The target was hydroxyacylglutathione hydrolase GloC from Candidatus Acetothermia bacterium.

Target sequence: MVFQVLETPGHTPGSVTFKSGGMLFTGDTLFAGSCGRTDFPGGDWRAMLASLKRLYELPGEFKVYPGHEWTTTLGDERRTNCFMRQALDEA

Starting minibinder: QKEYKKSSARFILEVQNKPEEILKSALDQLFEILERVFGYSPDDEYFVILNDDFTIILEVRKQ

Backbone model:
């Protein structure tokens, strides 16, 4: 099973997302209806917005497996996640 | 006594030109995914292989 490693900083400088086929493992970057906190040491809200925009712009559809909580799809998050829409407007 | 007793799986990270901080975070996240999504446990055997061709291979053998 092969994972492409995408750098998606924001929660930490080292935060990553794995892409494998039709799956994204988004760690602490993207959650269903939310995103990771950036108020801890090493957190960076502008980096989070850039990372969410990068995920938004991925071609195709993905099942999303966050670091915790329930799964979602990238299509659903593109339509309904206010942080992803903010990222598209501001990053 | 049987020589073959368990299955193994390989998880391959493509980490070309990634800084050390990213490699460490990627391995930590992969271990979490193996446990949470793929049902591996802390008692399973984990082997990390670094290739010169910019890949990290994690091999897991179920106990």
């Amino acid at each position: 099973m092969v994972f492409q490693v995408l750098e998606t900083p924001g929660h930490t400088p080292g935060s990553v997302t794995f892409k494998s086929g039709g799956m994204l493992f988004t760690g602490d970057t993207l959650f269903a209806g939310s995103c990771g906190r950036t108020d801890f040491p090493g957190g960076d809200w502008r980096a989070m917005l850039a990372s969410l925009k990068r995920l938004y712009e991925l071609p195709g559809e993905f099942k999303v497996y966050p670091g915790h909580e329930w799964t979602t799809t990238l299509g659903d998050e593109r339509r309904t996640n206010c942080f992803m829409r903010q990222a598209l407007d501001e990053a | 006594q049987k020589e073959y007793k368990k299955s193994s799986a390989r998880f391959i990270l493509e980490v070309q030109n990634k800084p050390e901080e990213i490699l460490k975070s990627a391995l930590d996240q992969l271990f979490e995914i193996l446990e949470r999504v793929f049902g591996y446990s802390p008692d399973d055997e984990y082997f990390v292989i670094l290739n010169d061709d910019f890949t990290i291979i994690l091999e897991v053998r179920k106990q």

All structures and effects on binding described here were computed, and none was measured experimentally.

The first candidate, Q29E with L30Y in the binder's helix, was predicted to bind more weakly than the starting design. Gln29 had hydrogen-bonded to the backbone of target Val16 and Phe25, whereas Glu29 only rested against Phe18. Tyr30 kept the leucine's contacts with target Phe3 and Phe18. A carboxylate cannot donate hydrogen bonds as an amide does, which may explain the decrease.

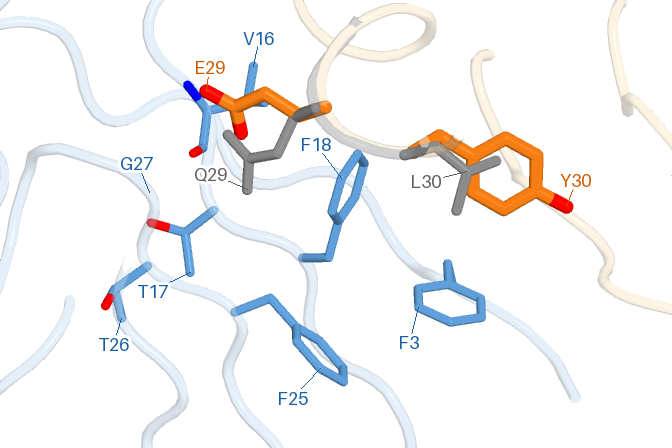
Q29E and L30Y near target Phe3, Val16, Phe18 and Phe25, with old side chains in gray, new ones in orange and target residues in blue. Each close-up shows one of several predicted models, with close polar atoms joined by dashes; the description keeps to bonds found in a majority of the models.

With F11Q and E14T in the binder's first strand, predicted affinity decreased. Phe11 had covered target Met1 and Phe3, and Glu14 had touched target Val2 and paired with the Phe3 backbone. Neither new residue kept a stable contact. The binder shifted and paired its third strand with the target instead, suggesting that the first had lost its anchorage.

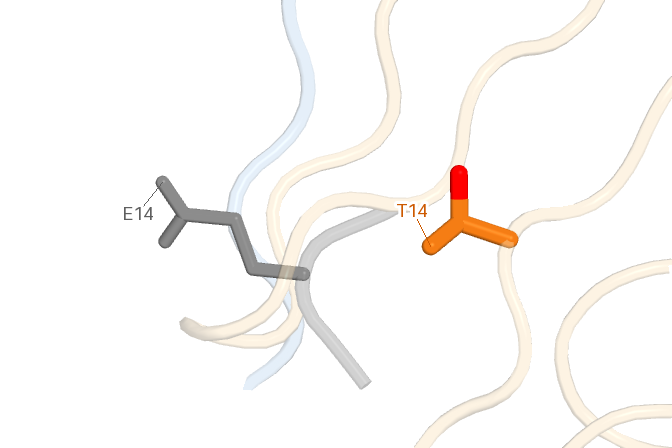
E14T, with the old binder superposed on the new pose and no target residue close enough to draw.

The helix replacements L30F and V37Y increased predicted affinity and were carried forward. Phe30 retained the contacts with target Phe3 and Phe18. Tyr37 kept the valine's partners, target Phe25 and Tyr65, and also reached Pro66, hydrogen-bonding to its backbone. Larger rings plausibly suited this aromatic surface, although the pose also changed: the binder's first strand lost contacts, and its third strand lay along the target.

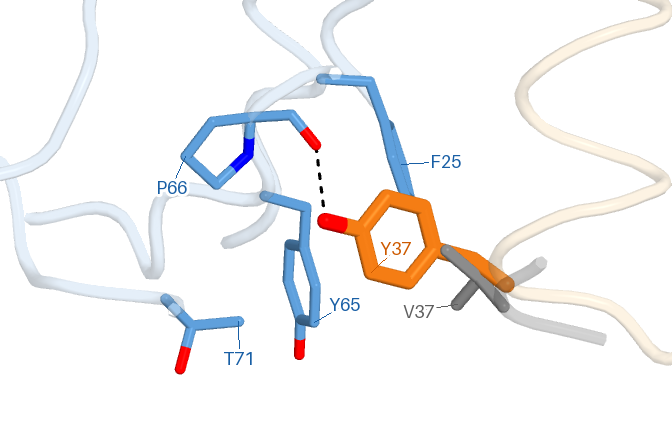
V37Y beside target Phe25, Tyr65, Pro66 and Thr71.

A candidate adding Q29M and I33Y in the helix and I56F in the third strand was predicted to bind much more weakly than the best design so far. Met29 lacked the glutamine's hydrogen bonds to target Gly14 and Val16, while Phe56 preserved the isoleucine's contacts. Tyr33 gained bonds to the target backbone, including at Pro66 and Gly67, but binder Arg36 lost contacts with that same loop. The bulky tyrosine may have crowded it out.

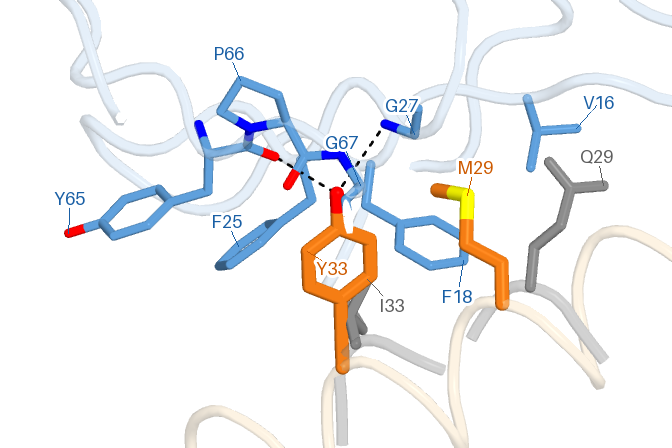
I33Y and Q29M among target Val16, Phe18, Phe25, Tyr65, Pro66 and Gly67.

F54R and I56W, both in the third strand, sharply decreased predicted affinity. Phe54 and Ile56 had paired with the backbone of target Val5 and Phe3, respectively. In the shifted pose, binder Arg54 only grazed the target, and Trp56 paired with target Val5 while giving up Phe3 and Phe18. The added charge and bulk probably disturbed both strand alignment and hydrophobic packing.

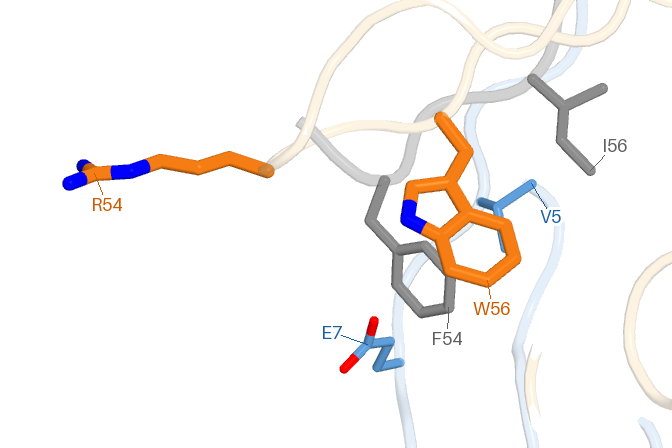
I56W and F54R near target Val5 and Glu7, with the old binder superposed on the new pose.

Combining K18E in a loop with R36K in the helix gave a candidate predicted to bind more weakly. Lys18 had formed a salt bridge with target Glu7, and Glu18 put a like charge there instead. Lys36 touched target Gly67 but lacked the arginine's hydrogen bonds to the Pro66 and Glu69 backbone. The pose shifted too, and either repulsion or loss of the branched guanidinium group could have contributed.

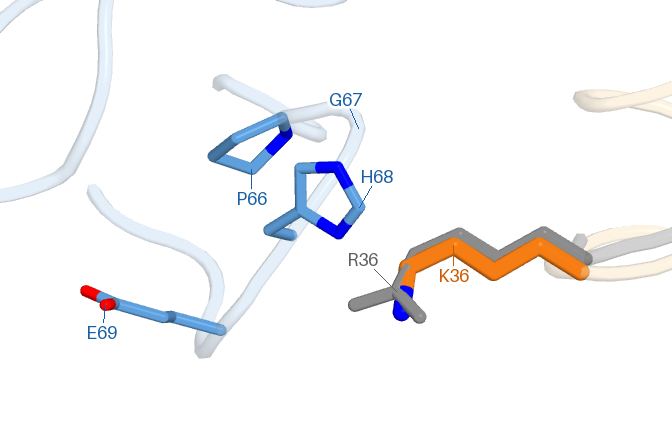
R36K beside target Pro66, Gly67, His68 and Glu69.

After E3I and K5N in the N-terminal loop and I22Q in the helix, predicted affinity increased, and all three were retained. Glu3 had made no lasting contact, but Ile3 settled against target Met23, Phe25 and Tyr65, a nonpolar patch likely to prefer a hydrocarbon side chain. Asn5 stayed off the interface, and Gln22 only brushed target Glu7. The binder also moved, restoring first-strand contacts with target Met1 and Phe3 as its Phe54 left target Val5.

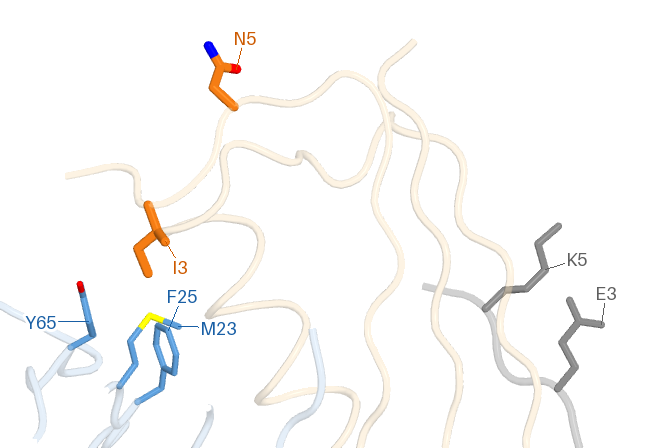
E3I and K5N with target Met23, Phe25 and Tyr65, the old binder superposed on the new pose.

The next candidate added Y4F in the N-terminal loop and I33V in the helix and was predicted to bind more tightly, becoming the best design so far. Phe4 lay against target Met1, whereas Tyr4 had had no consistent partner. Val33 kept the isoleucine's contacts with target Phe18 and Phe25. Binder Gln29 and Phe38 also reached target Ser15 and Phe3, respectively, so the gain may have reflected the new loop contact, a better-seated helix or both.

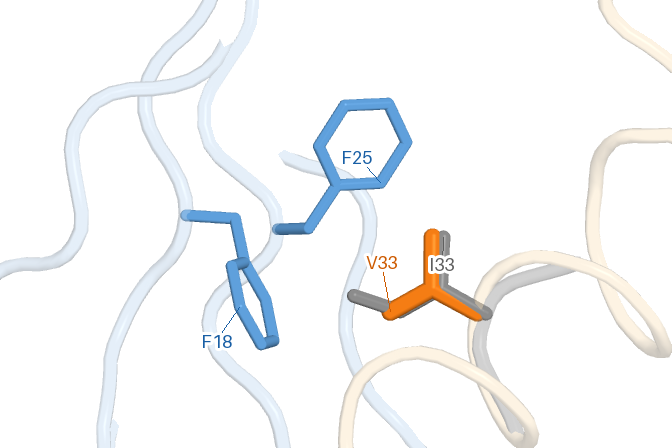
I33V next to target Phe18 and Phe25.

Y37F and F38V, at the end of the helix, produced a large decrease in predicted affinity. Phe37 kept the tyrosine's packing but had no hydroxyl to bond to the backbone of target Pro66. Phe38 had spanned target Met1, Phe3 and Phe25, and Val38 held none of them, probably because it was too short. Binder Leu13 also moved from target Phe3 and Phe18 to Val5.

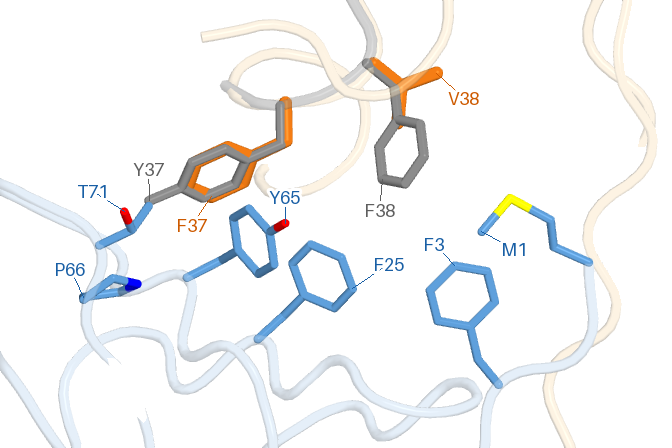
Y37F and F38V with target Met1, Phe3, Phe25, Tyr65 and Pro66.

With I3V in the N-terminal loop and R10Y in the first strand, the binder was predicted to bind far more weakly. Val3 still touched target Tyr65 but no longer reached Met23 or Phe25. Tyr10 preserved the arginine's main-chain hydrogen bond to target Met1. The contacts thus pointed to the shorter side chain at position 3, although that replacement was not tested alone.

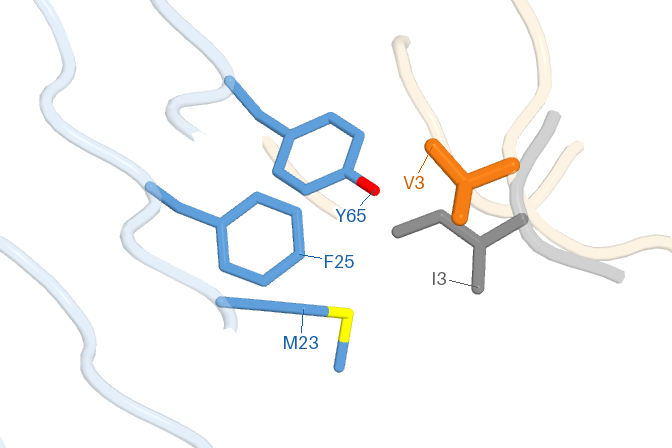
I3V beside target Met23, Phe25 and Tyr65.

I3E and F30L restored two starting residues, in the loop and helix respectively, and predicted affinity decreased markedly. Glu3 lost the isoleucine's hold on target Met23, Phe25 and Tyr65, whereas Leu30 met target Phe3 and Phe18 as the phenylalanine had. This fitted a preference for a sizeable hydrophobic residue at position 3, though the smaller side chain at 30 may also have mattered.

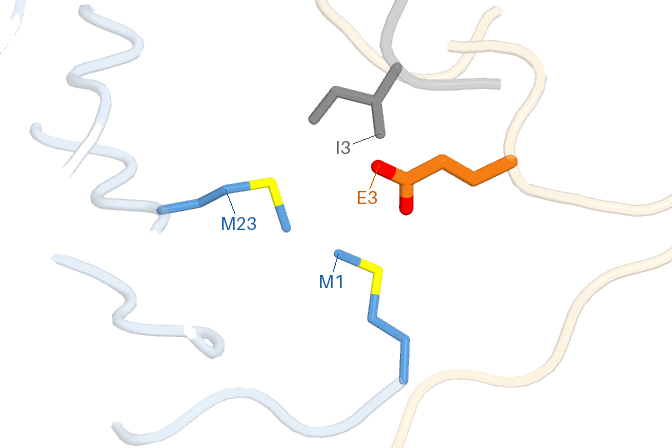
I3E with target Met1 and Met23, the old binder superposed on the new pose.

E14L in the first strand, F31K in the helix and S41K in the following loop left predicted affinity essentially unchanged and were not kept. Leu14 extended the packing from target Val2 to Phe3 and Gln4 and kept the main-chain bond to Phe3, but lost the one to Val5, perhaps an even trade. Binder positions 31 and 41 had no persistent target contact before or after, which may be why lysines were tolerated.

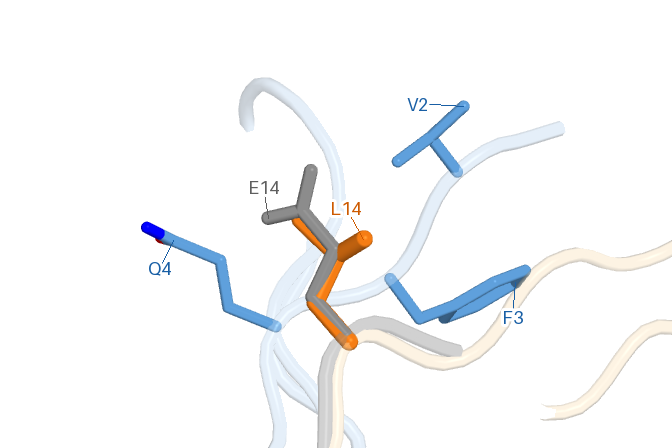
E14L alongside target Val2, Phe3 and Gln4.

A candidate bearing R36H and F38E in the helix was predicted to bind much more weakly. Arg36 had hydrogen-bonded to the backbone of target Pro66, Gly67 and Glu69, a loop that the shorter histidine scarcely reached. Glu38 abandoned target Met1, Phe3 and Phe25, presumably because burying a charge among them was unfavorable. A polar anchor and a hydrophobic one were thus lost together.

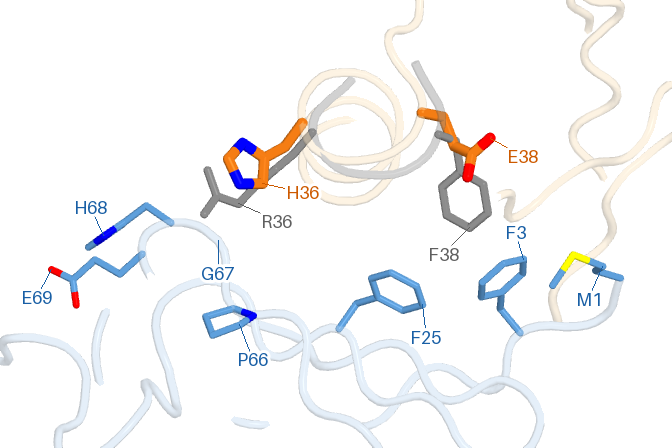
R36H and F38E with target Met1, Phe3, Phe25 and Pro66 through Glu69.

When V15A, in the loop after the first strand, was paired with Y37F in the helix, predicted affinity decreased. Position 15 only skimmed target Val5 with either side chain. Phe37 stayed against target Phe25, Tyr65 and Pro66 but again lacked the bond to the Pro66 backbone. This suggested a role for the tyrosine hydroxyl, although binder Gln29 also lost contact with target Ser15 and an effect of V15A could not be excluded.

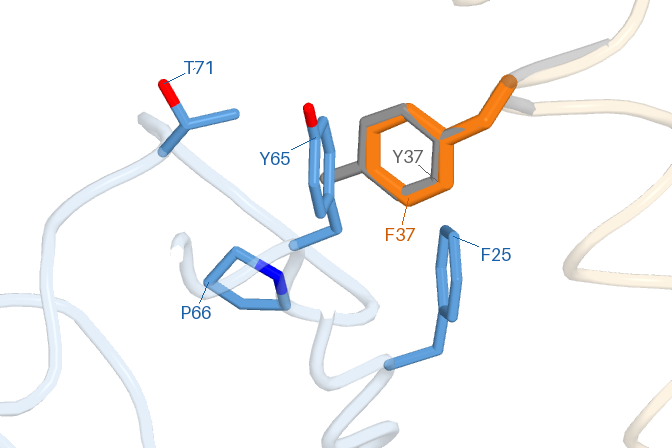
Y37F near target Phe25, Tyr65, Pro66 and Thr71.

Q1M at the binder's N-terminus and Q29H in the helix greatly decreased predicted affinity. Neither residue at position 1 engaged the target steadily. His29 lay against target Val16, Phe18 and Phe25 and bonded to the Phe25 backbone, but gave up the glutamine's bonds to Gly14 and Val16. The rigid ring apparently could not reproduce the geometry of an amide on a flexible side chain.

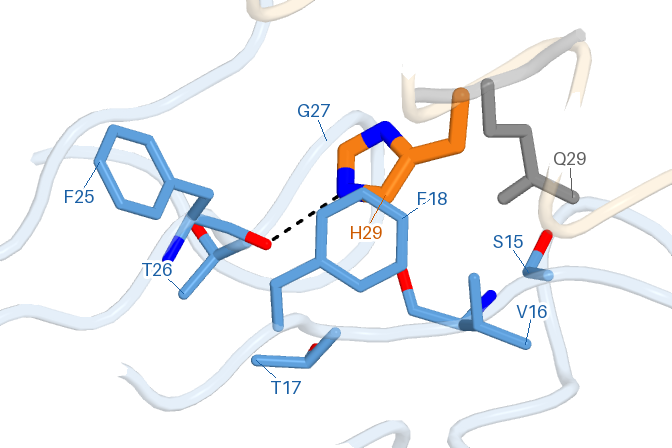
Q29H among target Ser15, Val16, Phe18 and Phe25.

The candidate with R10K and E14I in the first strand and F30P in the helix was predicted to bind far more weakly. It could not be placed reliably on the target, so its contacts offered no explanation. Proline lacks a backbone NH and may have distorted the helix, besides removing the ring that had met target Phe3 and Phe18. The other two positions had supplied strand pairing and could also have been involved.

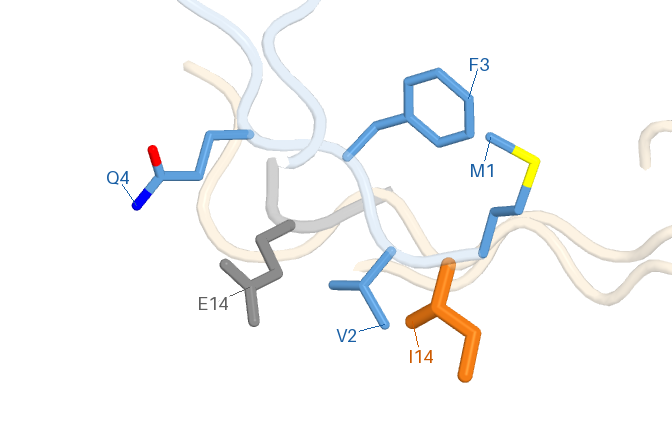
E14I near target Met1, Val2, Phe3 and Gln4, with the variant superposed on the earlier design's pose.

On introducing E14Y in the first strand with Q29L and Y37I in the helix, predicted affinity decreased steeply. Tyr14 lost the pairing with target Phe3 and Val5. Leu29 and Ile37 kept some packing, but their nonpolar side chains could not maintain the hydrogen bonds to target Gly14, Val16 and Pro66. The binder also shifted and its Ile3 left target Met23, Phe25 and Tyr65, so several losses probably combined.

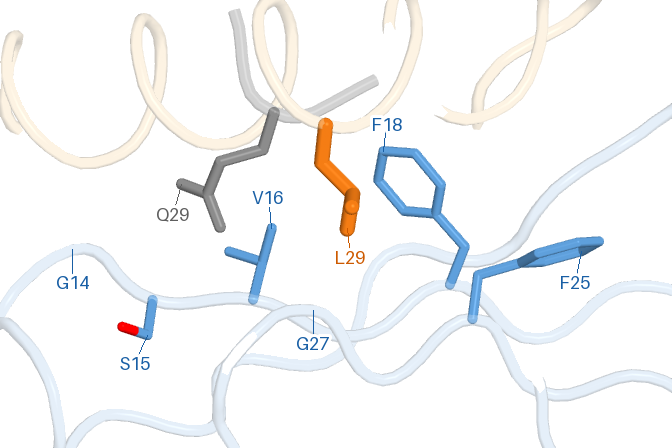
Q29L with target Gly14, Ser15, Val16, Phe18 and Phe25.

The best design overall carried E3I, Y4F, K5N, I22Q, L30F, I33V and V37Y. It was predicted to bind much more tightly than the starting design, and its interface was modelled with confidence.

Final sequence: QKIFNKSSARFILEVQNKPEEQLKSALDQFFEVLERYFGYSPDDEYFVILNDDFTIILEVRKQ

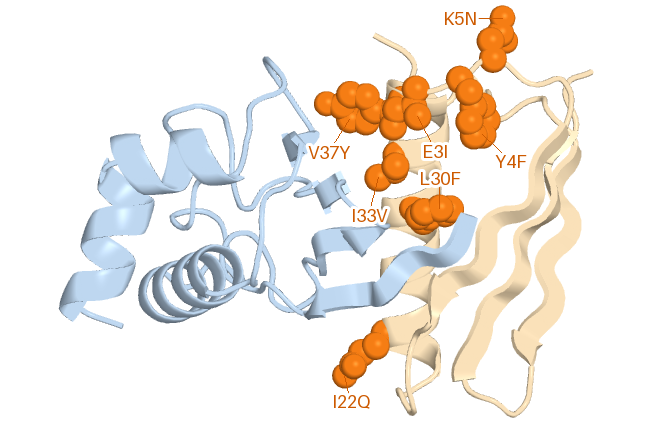
The whole final complex, with the target in pale blue, the binder in pale orange and side chains that differ from the start as orange spheres.

The predictions favored a binder that paired a strand with the target's N-terminal strand and covered the adjacent hydrophobic surface. Binder positions 10, 12 and 14 supplied the backbone pairing. Binder Phe4, Phe11, Leu13, Phe30 and Phe38, with a compact valine at 33, covered target Met1, Phe3, Phe18 and Phe25. At position 3, the preference was for a nonpolar side chain long enough to reach target Met23 and Phe25 as well as Tyr65.

Around this core, the predictions favored polar side chains that bonded to the target backbone: glutamine at 29 for Gly14 and Val16, arginine at 36 for the loop from Pro66 to Glu69, and tyrosine at 37 for Pro66. Lysine at 18 complemented target Glu7. Disfavored candidates included those with acidic residues at 3, 18, 29 or 38, valine at 3 or 38, glutamine at 11, tyrosine at 33, proline within the helix, or substitutes for the hydrogen-bond donors at 29, 36 and 37. Because replacements were always made in combination, each of these positional preferences remained an inference.